Mutating a minibinder against a ferric uptake regulation protein

The target is the ferric uptake regulation protein of an unclassified Pseudorhodoferax, possibly just one domain of it. The site mixes small nonpolar side chains and aromatic rings with arginine, lysine and glutamate. The chemical problem for this 70-residue minibinder is to cover the nonpolar patches without stranding the charges beside them. All structures and binding effects here are computed, and none is measured.

Target sequence: MPATIFPPRAPCTTELTQRALAMLQRSHKRPTLLRVHLLESLMALDTEKGGATVDELYIHLQQRGTPISVPSIYKVLAELVAAQAIDRHSVEQGPTVFVVRRAAHMTHLVCTGCQAVRSLEASALRKRLLAAAAAEGFEVQDMVFTLRGRCSACAAAPCRPGRRPATQAGRPAPR

Starting binder: MTIMIELYKDKKGKKRYFLYMYDDDDELLKEIEIPSLSEVEKIIEELKKIAKDILVNEFGDNIFILFDIN

Predicted starting complex, target first:
Amino acid sequence: MPATIFPPRAPCTTELTQRALAMLQRSHKRPTLLRVHLLESLMALDTEKGGATVDELYIHLQQRGTPISVPSIYKVLAELVAAQAIDRHSVEQGPTVFVVRRAAHMTHLVCTGCQAVRSLEASALRKRLLAAAAAEGFEVQDMVFTLRGRCSACAAAPCRPGRRPATQAGRPAPR
Amino acid sequence: MTIMIELYKDKKGKKRYFLYMYDDDDELLKEIEIPSLSEVEKIIEELKKIAKDILVNEFGDNIFILFDIN
């Protein structure tokens, strides 16, 4: 249980930092600087909008002054998902959304114009779908809906063709 | 030490393969592009022999294989 890999503690540790450290401890993961900063950014985005994509995490981490490559973000996310510290939800024809572990069923809105992802409360619809599946003798273990369309801002403006998620203008530049 | 293999399709649909090496503090030590699927398959077979743990993840168009090396 050596403390030698912990960065020097700031005199005023934030609640997000303390929660990130607790999550890592429960998952038996060393609290590397990247793991802590990534979890803090994920928790902030999860509280604000219900989850985060890799692009959103990258931008958030850059704004905090944490220089990190996209592959390194994927590496840490993969390890944290495997350790059950966080969850991911794959969306058909959309980006993977990472969330703080909390619920088995989620609904996401994906804007095809700007690629923004948001959570939608859909408990009533979920109950109806579970009932329909049960009537067929099918046991649902989890359920994630993706609704693809345009947000109000994109619907009010011409759709820009070929828009892609922001990863610093594509693969060759970041690598 | 972790070695990560990435398999993905670029925006032109071309399949690309990368190897990354990380220390125990998540610091990237090396990044190498692997020119072919046959070479990446050979590398994966060698890593399977020495890895303590193997983790496979698919994130959209990217597949990541992590090898935990003693």

The binder starts with its strands against the target helix that carries P71, K75 and A78, and a loop near target R30 and R35. This design is the current lead at the outset. All mutations are in the binder.

1. M4S+Y20F is predicted to bind far more weakly than the starting design. Binder M4, on strand 1, lies against target P71 and K75, and Y20, on strand 2, also touches P71. The mutant has no reliable placement on the target. Serine gives up most of methionine's nonpolar reach and phenylalanine lacks the hydroxyl, so either could be responsible. Neither is kept.

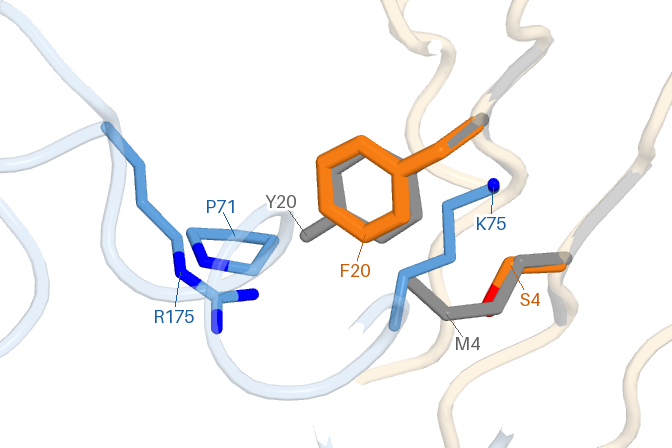
M4S+Y20F overlaid on the earlier pose near target P71, K75 and R175, with old side chains gray, new ones orange and target residues blue. Only one of the repeated predictions is pictured each time, with dashes for its possible hydrogen bonds; the text counts only contacts that most of the models share.

2. Y20I+N62F also gives much weaker predicted binding and is dropped. Isoleucine replaces the ring against target P71 with a shorter, branched group, while binder N62, on strand 5, has no steady contact to lose. The pose becomes uncertain. Position 20 is again a suspect, though the new phenylalanine may bring its own problem.

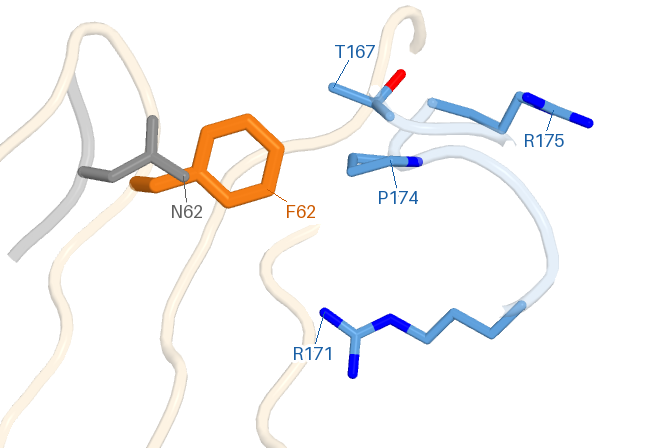
N62F with target T167, R171, P174 and R175.

3. Y22D+L55F is set aside, with far weaker predicted binding. Binder Y22, on strand 2, hydrogen-bonds to target S72 and rests against S72 and K75. Binder L55, on strand 4, covers target A78 and A82. No dependable pose emerges. Aspartate may remove useful ring surface, or phenylalanine may crowd the alanines.

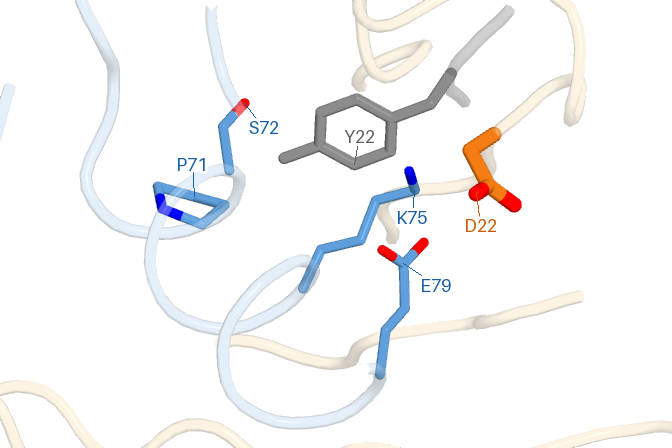
Y22D with target P71, S72, K75 and E79.

4. Y22F+L28Q is predicted to bind more tightly and becomes the current lead. Binder F22 loses the hydrogen bond to target S72 but still lies against S72 and K75, and adds P71. Loop residue 28, without a steady contact as leucine, now hydrogen-bonds to target S69 and touches P71. Binder D26 gains a backbone hydrogen bond to target S72 and contact with V76, and binder F18 meets target R175. The loop may be seating more closely, but the two mutations cannot be credited separately.

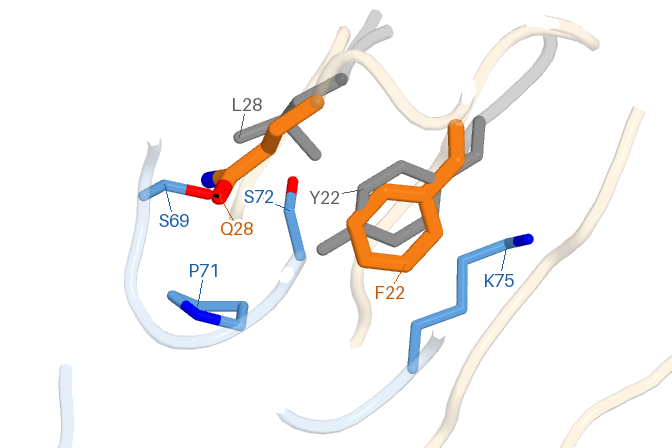
Y22F+L28Q with target S69, P71, S72 and K75.

5. With F22Q+D25S, predicted binding is far weaker, and the current lead stands. Glutamine puts a flexible amide where the ring meets target P71, S72 and K75. Serine removes the charge that pairs binder D25, in the loop, with target R30. Either loss could explain why the mutant cannot be placed with confidence.

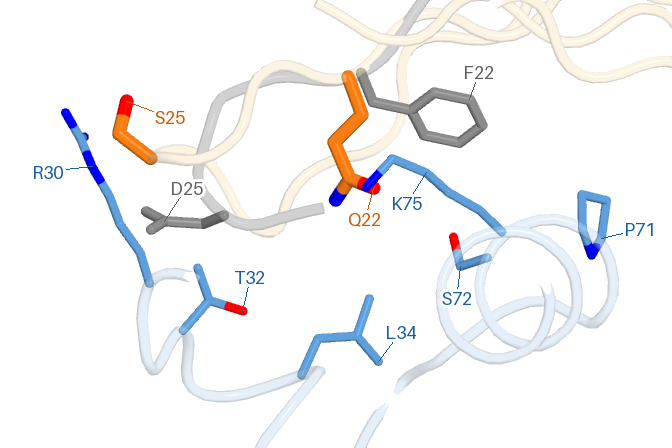
F22Q+D25S with target R30, T32, L34, P71, S72 and K75.

6. E6Y+F64Y is predicted to bind much more weakly and is discarded. On strand 1, binder E6 forms a salt bridge with target R171, whereas tyrosine finds no steady partner. On strand 5, residue 64 touches target Y74 with either ring. Binder L66 also loses target A78. The broken charge pair is a plausible cause, though it is not isolated.

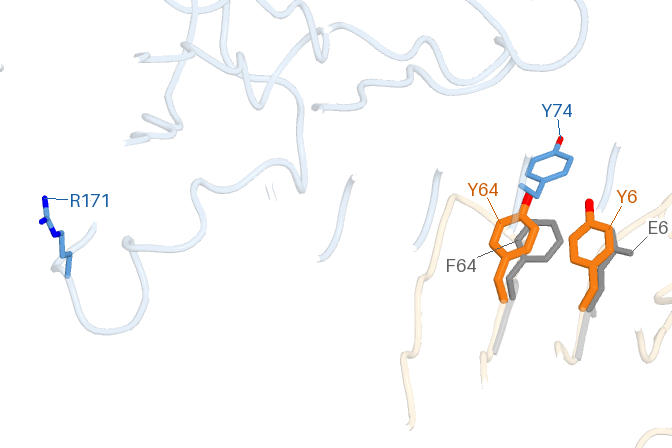
E6Y+F64Y with target Y74 and R171.

7. For F22R+L66R, the prediction is far weaker binding, so neither is kept. Binder F22 covers target P71, S72 and K75, and L66, on strand 5, lies against target K75, A78 and E79. The mutant has no trustworthy pose. Both mutations put positive charge near K75 in place of nonpolar packing, which may outweigh any attraction to E79.

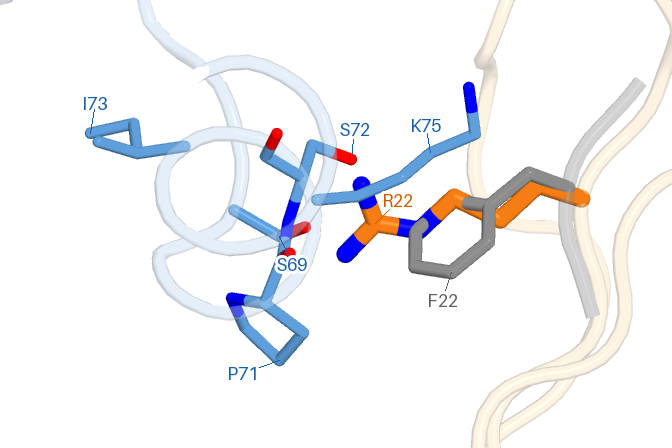
F22R overlaid on the earlier pose, with target S69, P71, S72, I73 and K75.

8. T2K+Y20E is predicted to bind far more weakly and goes no further. Binder T2, on strand 1, touches target K75, so lysine there could repel it. Glutamate at 20 offers a charge to the nonpolar ring of target P71. Both are plausible mismatches, but the pose is too uncertain to confirm either.

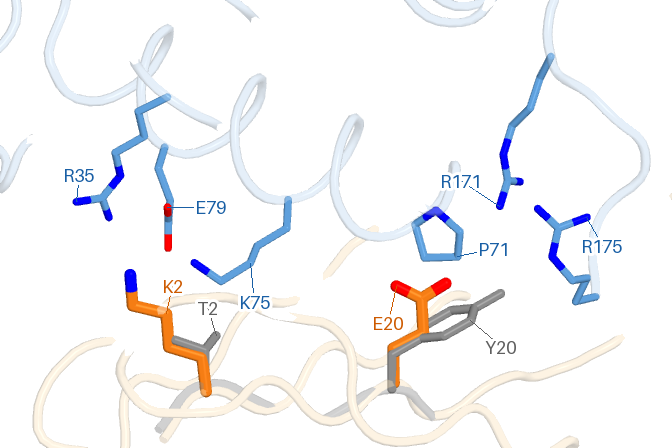
T2K+Y20E overlaid on the earlier pose, with target R35, P71, K75, E79, R171 and R175.

9. R16D+F64Y leaves predicted binding about the same, and the current lead stays. Binder R16, on strand 2, only grazes target P174, and aspartate makes no steady contact. Binder Y64 keeps target Y74. Binder F18 and E31 both lose target R175 at little apparent cost. F64Y therefore looks tolerable, which points toward E6Y as the trouble in mutant 6.

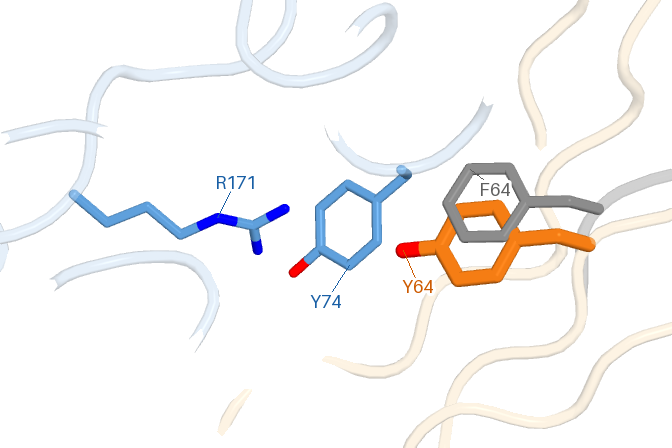
F64Y with target Y74 and R171.

10. E41L+F64R is predicted to bind more tightly and takes over as the current lead. Binder residue 41, in the helix, has no steady target contact before or after. Binder R64 lies against target Y74 as phenylalanine did, a pairing that can suit a cation and a ring. Meanwhile, binder F18 loses target R175 and binder L66 loses target A78. These contacts do not explain the gain.

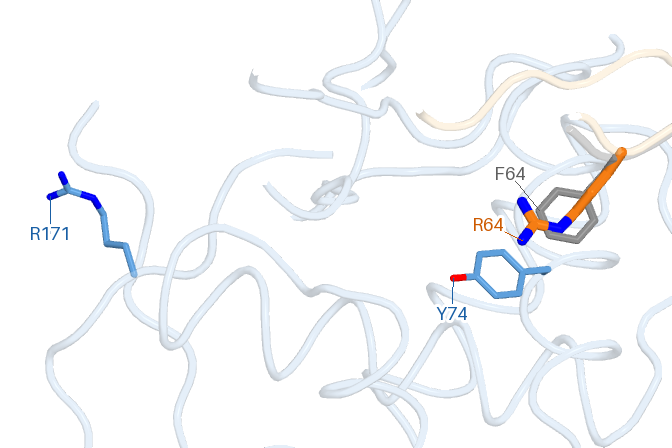
F64R with target Y74 and R171.

11. M4Q+D25Y yields much weaker predicted binding and is dropped. Glutamine is close to methionine in size but brings a polar end to target P71 and K75. Tyrosine at 25 cannot replace the salt bridge to target R30. No reliable pose remains. Both positions have fared badly before, but always alongside another mutation.

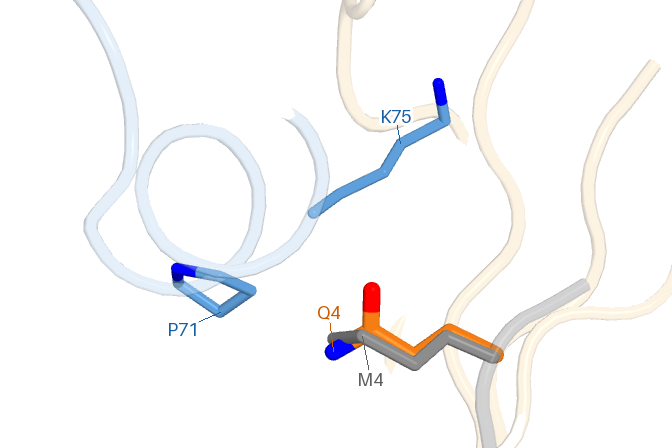
M4Q overlaid on the earlier pose, with target P71 and K75.

12. D24I+R64K is predicted to bind far more weakly, leaving the current lead in place. Binder D24, in the loop, has a backbone hydrogen bond to target R30, and R64 rests on target Y74. The placement is now uncertain. Branched isoleucine might reshape the loop, and lysine lacks arginine's flat face for meeting a ring.

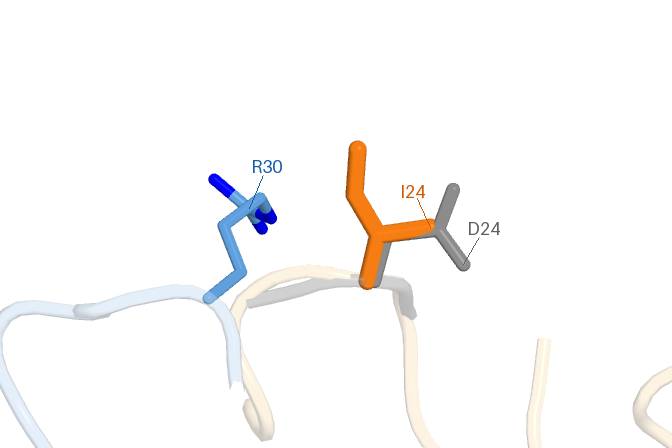
D24I with target R30.

13. Under Y20E+D26E, predicted binding is again far weaker, and both are discarded. Binder D26 forms salt bridges with target R35 and K75, hydrogen-bonds to T32 and, through the backbone, S72, and touches L34 and V76. One extra methylene could upset this fit or push the charge toward nearby target E79. However, no firm pose is found, and Y20E, which removes the ring from target P71, also appears in mutant 8 and might be enough alone.

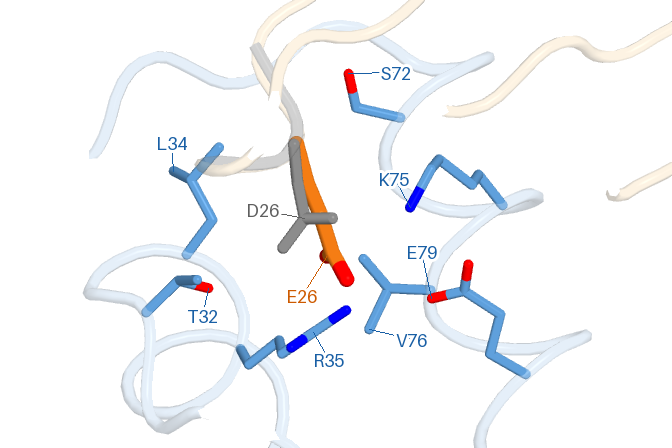
D26E overlaid on the earlier pose, with target T32, L34, R35, S72, K75, V76 and E79.

14. F22Q+R64F is predicted to bind much more weakly and is not kept. Binder residue 22 again loses the ring that meets target P71, S72 and K75, while residue 64, beside target Y74, returns to phenylalanine. The mutant cannot be placed reliably. Since earlier leads hold a pose with F64, suspicion falls on F22Q, shared with mutant 5.

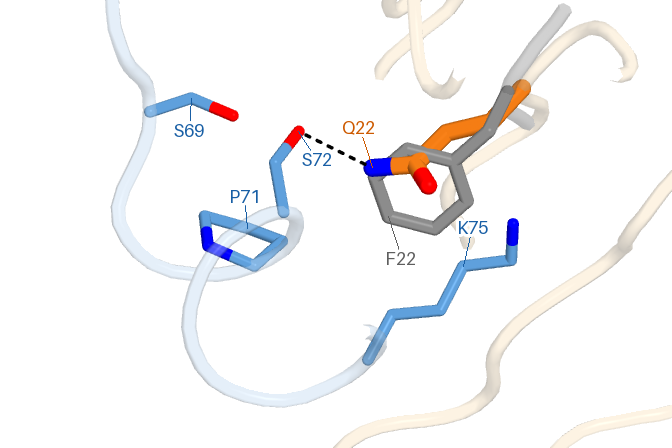
F22Q with target S69, P71, S72 and K75.

15. N57Q+R64F brings tighter predicted binding and becomes the current lead. On strand 4, binder N57 touches target A78, and the longer glutamine also reaches V81. Binder F59 adds target L77, V81 and T96, F64 keeps target Y74, and Q28 loses some packing against target S69. Broader coverage by strand 4 may explain the gain, though N57Q is not tested alone. The return of R64F also supports blaming F22Q in mutant 14.

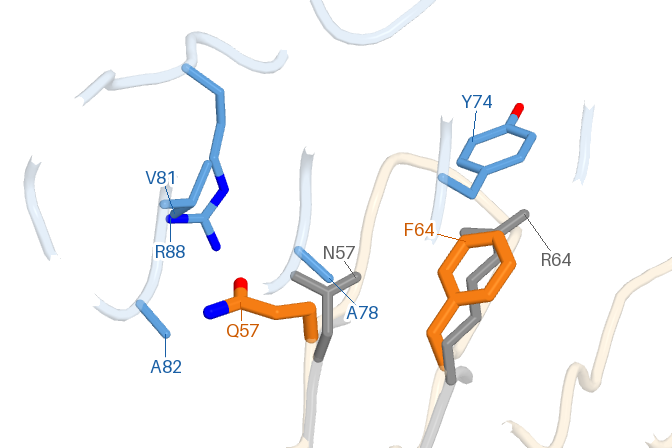
N57Q+R64F with target Y74, A78, V81, A82 and R88.

16. F22V+D25E is predicted to bind more weakly, so the current lead is retained. Binder V22 still touches target K75 but no longer reaches P71 or S72, while E25 preserves the salt bridge to target R30. Binder Q28 regains packing on target S69, and binder L66 loses target E79. The smaller side chain at 22 seems the likelier cause, suggesting that nonpolar character alone is not enough there.

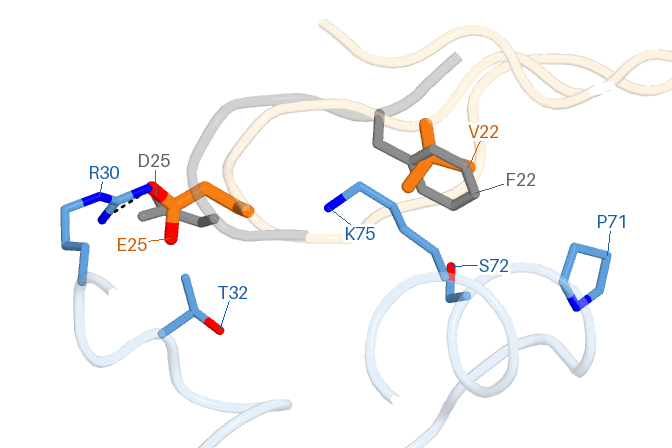
F22V+D25E with target R30, T32, P71, S72 and K75.

The best design overall is mutant 15. It carries Y22F+L28Q+E41L+N57Q, with position 64 back at phenylalanine. It is predicted to bind far more tightly than the starting design, and its modelled interface is confident.

Final binder: MTIMIELYKDKKGKKRYFLYMFDDDDEQLKEIEIPSLSEVLKIIEELKKIAKDILVQEFGDNIFILFDIN

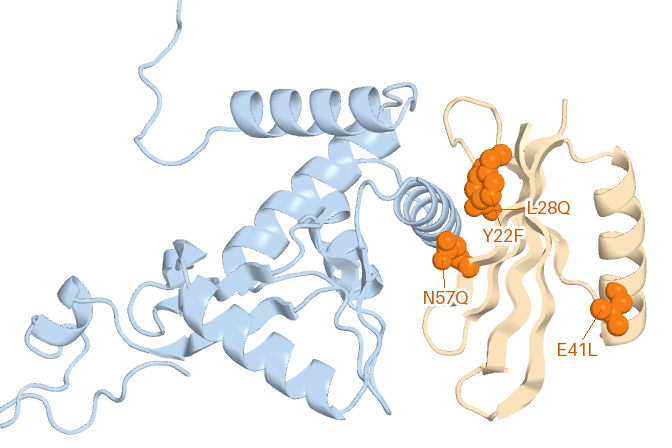
The final complex, with the target pale blue, the binder pale orange and side chains that differ from the start as orange spheres.

The predictions favor nonpolar cover over target P71 and K75, supplied by binder M4, Y20 and an aromatic ring at 22. They favor an acidic binder loop, with D24 and D25 at target R30 and the short D26 between target R35 and K75. Binder Q28 offers target S69 a hydrogen bond. Farther along the target helix, binder L55, Q57, F59 and L66 cover the patch around A78, V81 and A82, while target Y74 accepts phenylalanine, tyrosine or arginine at binder position 64.

The predictions disfavor small, polar or charged replacements at binder 4 and 22, replacing Y20, adding positive charge beside target K75, and removing the loop's acids. Keeping binder E6 also looks prudent, although its salt bridge is not among the final contacts. Every mutant changes two positions, so these preferences remain inferences.